A single tryptophan, the only one in the target's sequence, sits at a site where a helix lies beside β-strands. The target is a WGR domain-containing protein from Methylobacterium tardum, possibly just one domain of it, and the binder is a nanobody of 125 residues. All structures and binding outcomes here are predictions, with no experiment behind them.

Target sequence: MQSQCVTYRVLERLDGRFDIEVTGTNGFTVQREGFTSVTEADAALRDLRAALSIRRWHLVPQGGPALA

Starting nanobody: QVQLQESGGGLVQAGGSLRLSCAASGRTSSIKNMGWFRQAPGKEREFVATINLSDGSTYYTDSVKGRFTISRDNAKNTVYLQMNSLKPDDTAVYYCAAYNLDFRVKGNEELYDYWGQGTQVTVSS

The two are predicted to dock like this:
């Protein structure tokens, strides 16, 4: 597979913390929970996007372009 | 780079126990998670368990929950897989694997950066 898109969502919990959930087309999942701020979550997303891009996987927000 | 060396495999009767070890060497500060995969004859390799080396949190595939325990000894750069209540279906080559992300990766081998050579576990009925 030359490249693929995987989708993410940032979910705010009732206690004010944030979770990141990433899903793909093959039941692929990656997650990290309990960020104390959106700034912390955004930094983790940047790191994840970079790591996935090396493998030609494109991290897009849920509701973005249709996955092929 | 990082080298992973498994040990502890062998032949065991159903209902028995084994403990696998995986020692990491080299640039071990670059790995954030270690875990285990297994491959039975004629099947695709499957995820078993992973542990975050920083906070000790663990994740297991459903078929091993309650029977297997992954643990770490950071002073020795080693992780262990304690396998209890073994079944013939657990027969496989067990691979140690590691990755450099502070996210939990579930089952996708492509995100694991380093791999051991494998150790055979055989569970007889």
């Amino acid at each position: 597979m030359q490249s693929q898109c995987v989708t993410y969502r940032v979910l705010e919990r009732l206690d004010g913390r944030f979770d990141i959930e990433v899903t793909g087309t093959n039941g692929f999942t990656v997650q990290r929970e309990g960020f104390t701020s959106v700034t912390e979550a955004d930094a983790a997303l940047r790191d994840l996007r970079a790591a996935l891009s090396i493998r030609r996987w494109h991290l897009v927000p849920q509701g973005g372009p249709a996955l092929a | 780079q990082v080298q992973l060396q498994e040990s502890g495999g062998g032949l065991v009767q159903a209902g028995g126990s084994l403990r696998l070890s995986c020692a990491a060497s080299g640039r071990t500060s670059s790995i954030k998670n270690m875990g285990w995969f297994r491959q039975a004859p004629g099947k695709e390799r499957e995820f078993v368990a992973t542990i975050n080396l920083s906070d000790g949190s663990t994740y297991y595939t459903d078929s091993v929950k309650g029977r297997f325990t992954i643990s770490r000894d950071n002073a020795k750069n080693t992780v262990y897989l304690q396998m209890n209540s073994l079944k013939p279906d657990d027969t496989a080559v067990y691979y140690c694997a590691a990755y450099n992300l502070d996210f939990r990766v579930k089952g996708n081998e492509e995100l694991y950066d380093y791999w051991g050579q494998g150790t055979q576990v055989t569970v007889s009925s």

Numbering runs sequentially along each chain and follows no antibody scheme. The nanobody meets the target through its CDR3 loop, at positions 101 to 113, so every lower number below belongs to the target. That tryptophan is W57. The helix supplies A44, L48, A51, L52 and R55, among others, and a strand supplies F28 through R32. Each step mutates the best design so far, which we call the template.

Step 1 is D113F. In the starting design, D113 forms a salt bridge with the target's R55. By the prediction, the mutation appears to compromise binding. The variant has no reliable pose, so we can only suppose that the charge pair is lost with nothing to replace it. The template keeps D113.

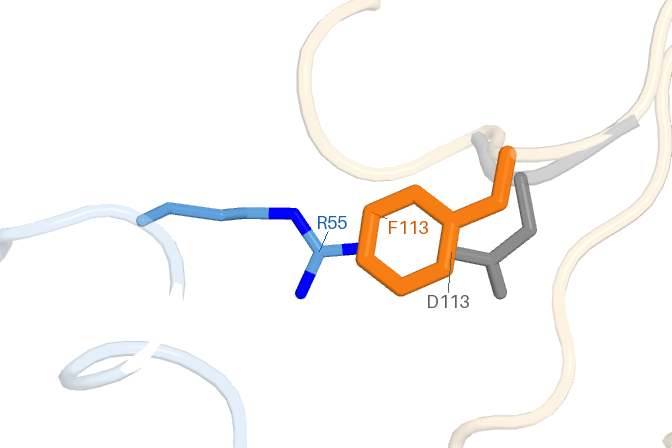
D113F, laid onto the earlier design's pose beside the target's R55, with the old side chain gray, the new one orange and target residues blue. Only one of the repeated predictions is pictured each time, with dashes for its possible hydrogen bonds; the text counts only contacts that most of the models share.

Step 2 is F103W. F103 lies between strand and helix, against the target's I20, V30, Q31, R32, A44 and L48. Predicted binding improves after the mutation. W103 keeps those neighbors, reaches L45 and hydrogen-bonds to the backbone of A44, while the binder's N108 gains a hydrogen bond to the backbone of T29. The larger indole probably fills this mostly nonpolar pocket better, and it brings an NH donor that phenylalanine lacks. W103 enters the template.

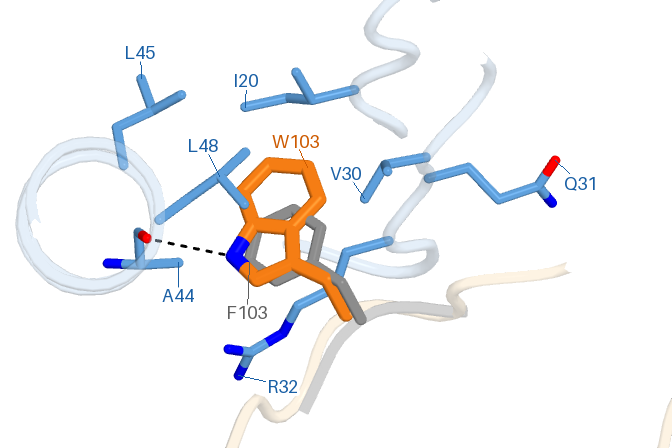
F103W among the target's I20, V30, Q31, R32, A44, L45 and L48.

Step 3 tries D113F on the new template, where D113 still pairs with the target's R55. What it produces is much weaker predicted binding. Again no dependable pose emerges. W103 alone evidently does not make up for the exchange, and the aspartate stays.

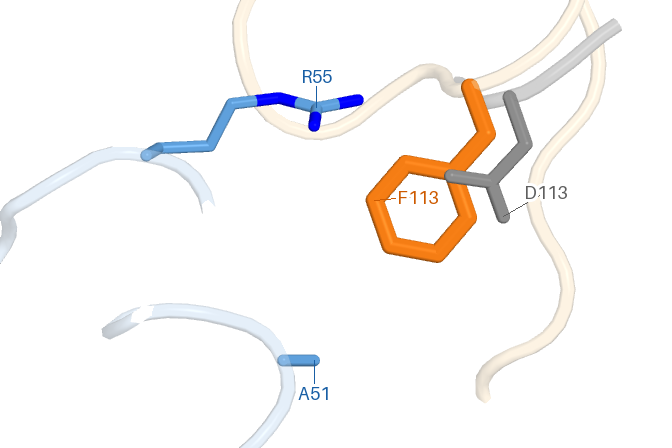
D113F with the target's A51 and R55.

Step 4 is E110K. E110 rests against the target's W57, and its backbone hydrogen-bonds to R55. The variant is modelled to engage the target less strongly than the template does. K110 keeps both interactions, but the binder's V105 loses touch with V30. A small shift of the loop may be responsible, since the contacts at 110 explain nothing. The template is unchanged.

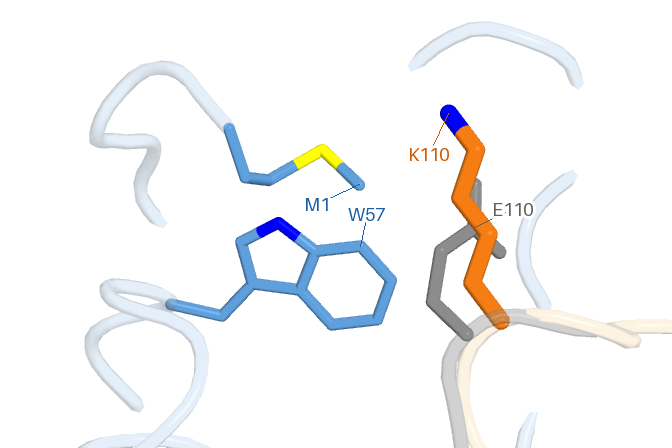
E110K with the target's W57 and M1.

Step 5 combines L101W and R104F. L101 touches A51 on the target's helix, while R104 lies against Q31 and shares a backbone hydrogen bond with it. In the calculation, the pair appears to impair binding. No pose can be trusted, and we cannot divide the blame: tryptophan may be too bulky at 101, or phenylalanine may suit the polar glutamine poorly. Neither mutation is kept.

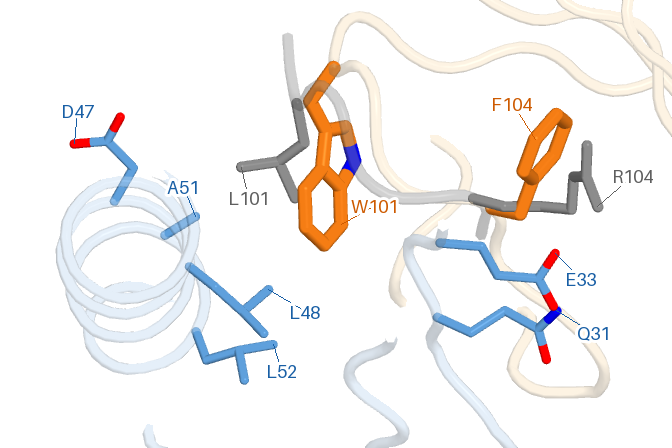
L101W and R104F near the target's Q31, E33, D47, L48, A51 and L52.

Step 6 combines N108T and E110K. N108 contacts the target's F28 and hydrogen-bonds to the backbone of T29; E110 meets W57 and R55 as before. Computed binding improves. T108 stays on F28 and K110 on W57, but both positions lose their hydrogen bonds. So does W103, and the binder's L101 and L111 slip away from A51 and F28, respectively.

These losses do not explain a gain. Since E110K alone scores worse, N108T seems to make the difference, at least alongside lysine, perhaps because its branched side chain suits F28 or steadies the loop. Both mutations join the template.

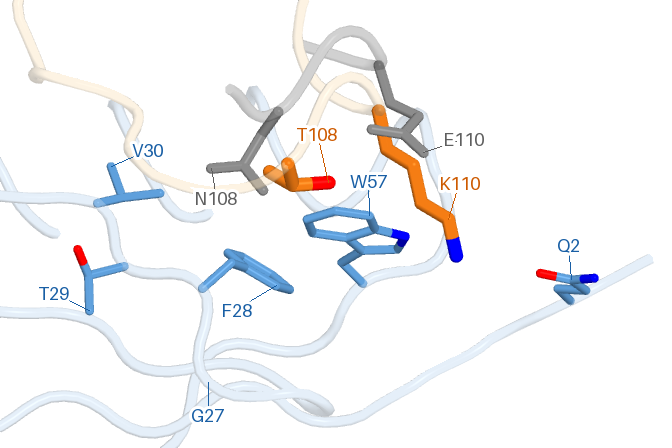
N108T and E110K near the target's F28, T29, V30 and W57.

Step 7 is L101P. L101 now only grazes the target's L48 and A51. The mutation yields far weaker predicted binding, and no credible pose. Proline removes a backbone NH and restricts the chain, so it may distort CDR3 even where the old side chain did little. L101 remains.

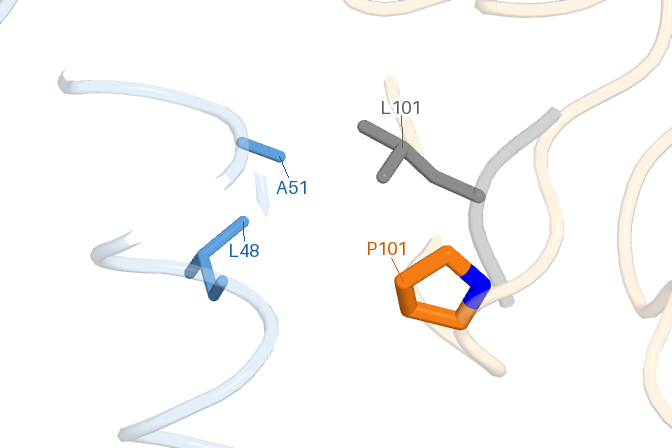
L101P beside the target's L48 and A51.

Step 8 is K110W, replacing a lysine that leans on the target's W57. The variant is expected to engage the target far less strongly than the template does. Without a reliable pose the cause is uncertain, but a rigid indole may not fit where a flexible chain does. An aromatic neighbor is no guarantee of stacking. K110 stays.

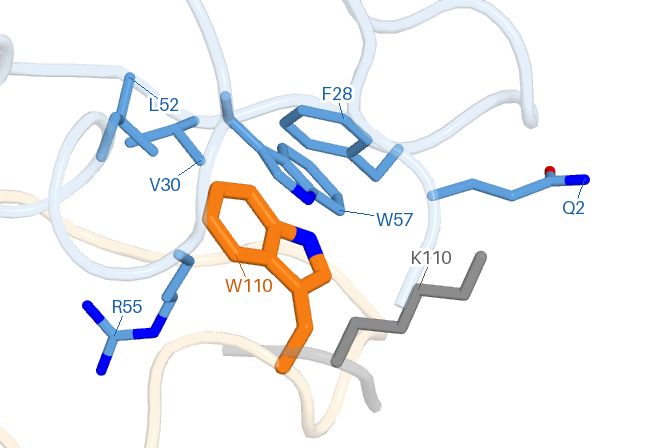
K110W near the target's F28, L52, R55 and W57.

Step 9 applies D113F to the template carrying W103, T108 and K110. D113 still makes its salt bridge with the target's R55. According to the prediction, the mutation appears to boost binding greatly. F113 lies along the helix against A51, I54 and R55. The binder's L101 now contacts D47 and A51, and W103 reaches F35, although K106 loses its hydrogen bond to Q31 and L111 leaves R55.

The ring plausibly trades an exposed charge pair for buried nonpolar surface. Notice that this mutation fares badly in steps 1 and 3. Only N108T and E110K separate this background from that of step 3, so they may position the loop to let the ring settle. F113 enters the template.

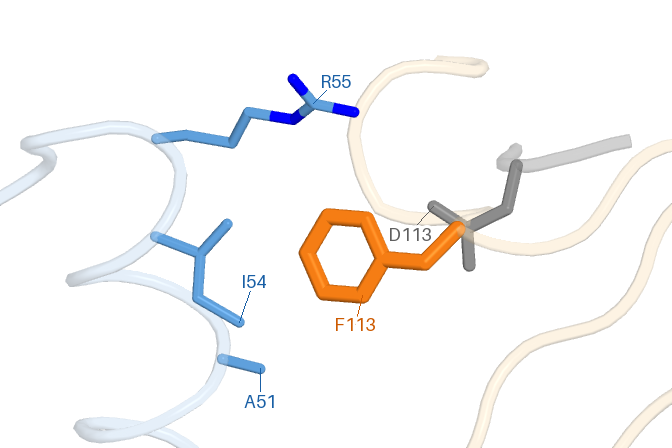
D113F with the target's A51, I54 and R55.

Step 10 combines G107L and L111A. G107 just brushes the target's F28, and L111 nestles against L52 and W57. Predicted binding deteriorates sharply, and the variant cannot be placed with confidence. Alanine would strip away nonpolar contact, and leucine would limit the backbone freedom glycine allows. Either could be responsible, and neither is kept.

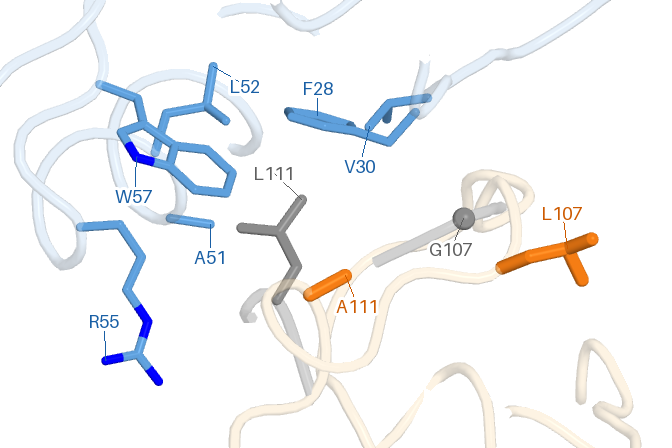
G107L and L111A, laid onto the earlier design's pose near the target's F28, L52, R55 and W57.

Step 11 is V105T. V105 sits against the target's V30. The computed result is much weaker binding, with no trustworthy pose. Threonine has nearly the shape of valine, so the likely cost is a hydroxyl pressed against a nonpolar surface without a partner. V105 stays.

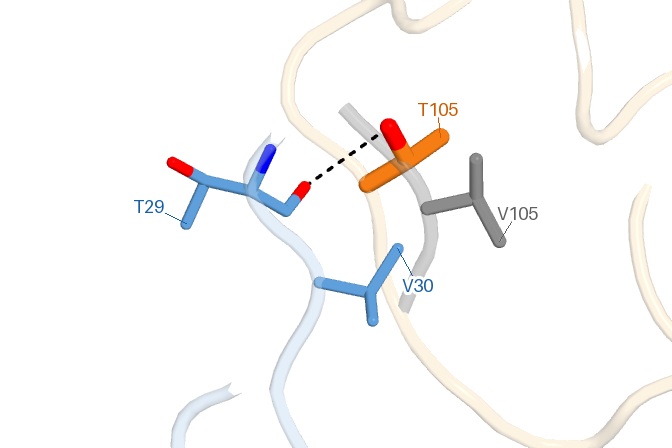
V105T beside the target's T29 and V30.

Step 12 combines K106T and G107R. K106 shares a backbone hydrogen bond with the target's T29, and G107 scarcely meets F28. The variant is predicted to engage the target much less strongly than the template does. Yet T106 keeps the backbone bond and adds another to T29, while R107 contacts F28 and hydrogen-bonds to the backbone of G27. The binder's D102 also gains contact with R32, and R104 forms a salt bridge with E33. These contacts do not account for the result. Losing glycine may strain the loop, but K106T could contribute too. Both are dropped.

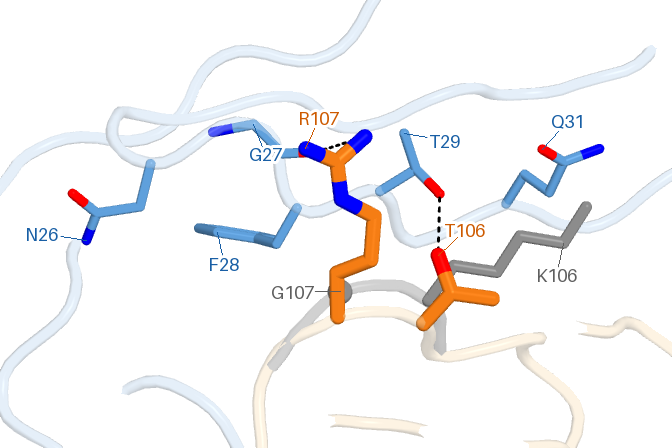
K106T and G107R near the target's G27, F28, T29 and Q31.

Step 13 is K110D. K110 lies against the target's W57, and its backbone is again hydrogen-bonded to R55. In the model, the mutation appears to be neutral. D110 preserves both interactions, and the binder's D102 gains contact with R32. Charge at 110 therefore seems to matter little in this template. With no clear gain, K110 is retained.

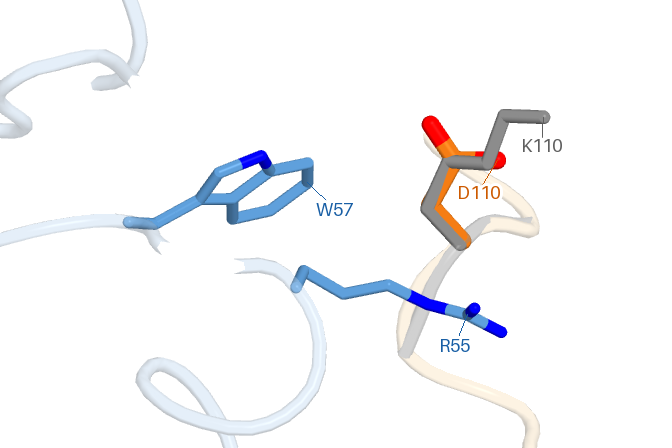
K110D with the target's R55 and W57.

Step 14 is L101F. L101 contacts D47, L48 and A51 on the target's helix. Modelled binding improves. F101 keeps L48 and A51 but leaves D47, and the backbone of the binder's D102 gains a hydrogen bond to R32. A flat ring may cover this nonpolar patch better than leucine, without the bulk of tryptophan or the backbone constraint of proline. F101 joins the template.

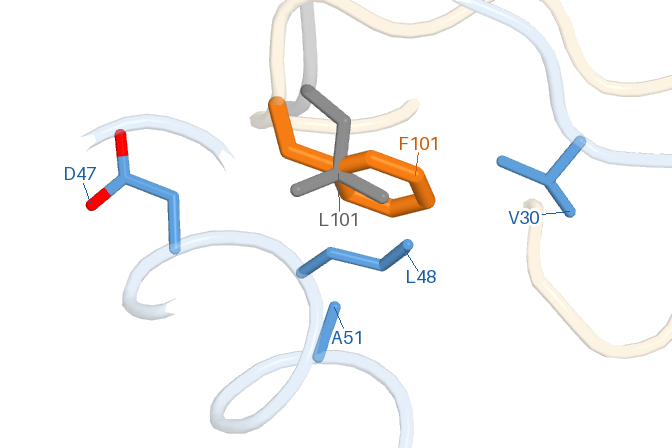
L101F near the target's V30, D47, L48 and A51.

Step 15 is G107N, at the glycine that skims the target's F28. What it produces is weaker predicted binding, even though N107 makes fuller contact with F28. Every variant replacing G107 has lost ground, and this one isolates the position. The loop probably needs a backbone shape that glycine adopts most easily, and G107 stays.

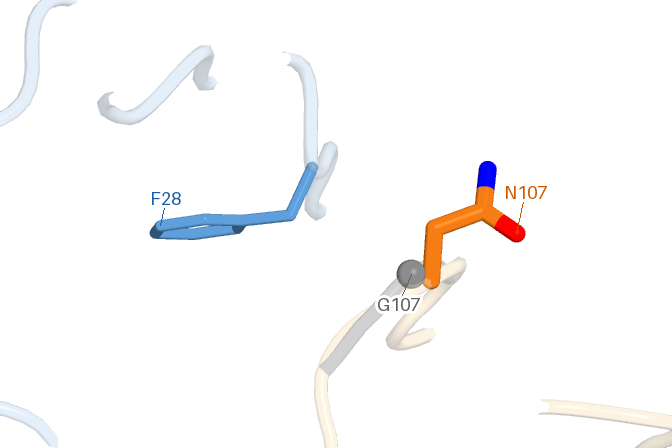
G107N beside the target's F28.

Step 16 combines T108I and F113Y. T108 rests on the target's F28, and F113 on A51, I54 and R55. The variant is computed to engage the target far less strongly than the template does, and it has no dependable pose. Isoleucine might crowd F28, or the tyrosine hydroxyl might fit poorly against the helix; the pair cannot tell us which. Neither is kept.

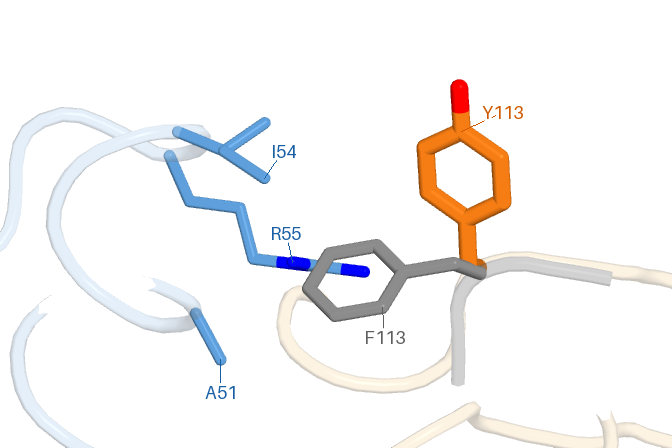
F113Y, from the T108I and F113Y variant, with the target's A51, I54 and R55.

The best design overall is the template from step 14, carrying L101F, F103W, N108T, E110K and D113F. It is predicted to bind far better than the starting nanobody, and its interface is modelled with confidence.

Final nanobody: QVQLQESGGGLVQAGGSLRLSCAASGRTSSIKNMGWFRQAPGKEREFVATINLSDGSTYYTDSVKGRFTISRDNAKNTVYLQMNSLKPDDTAVYYCAAYNFDWRVKGTEKLYFYWGQGTQVTVSS

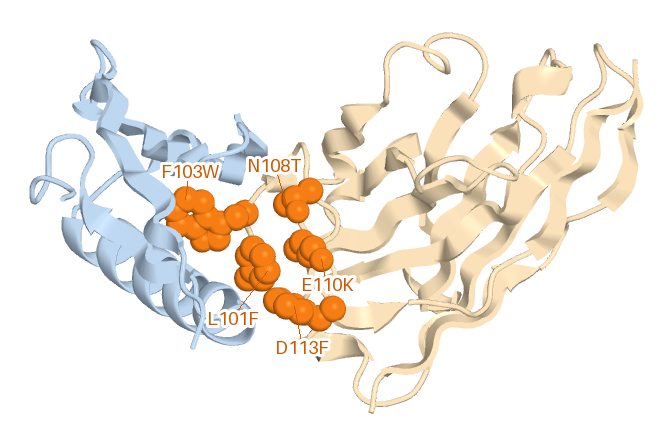
The whole final complex, with the target pale blue, the binder pale orange and the side chains that differ from the start as orange spheres.

What does this target want? The predictions favor aromatic side chains at three binder positions. Tryptophan at 103 fills the pocket between strand and helix and hydrogen-bonds to the backbone of the target's A44. Phenylalanine at 101 covers L48 and A51. Phenylalanine at 113 covers A51, I54 and R55, but is favored only in the loop that already carries N108T and E110K.

Along the target's strand, the favored designs keep backbone hydrogen bonds from 104 to Q31 and from 106 to T29, with nonpolar valine at 105 on V30, glycine at 107 and threonine at 108 on F28. They also keep leucine at 111 against L52 and W57. Position 110, beside W57, accepts lysine or aspartate once F113 is present.

The predictions argue against proline at 101, threonine at 105, replacing glycine at 107 and tryptophan at 110. The paired mutations L101W with R104F, G107L with L111A, K106T with G107R, and T108I with F113Y are also disfavored, though the share of each member is unknown. Extra contacts alone are a poor guide here, and each mutation needs judging in the loop that will carry it.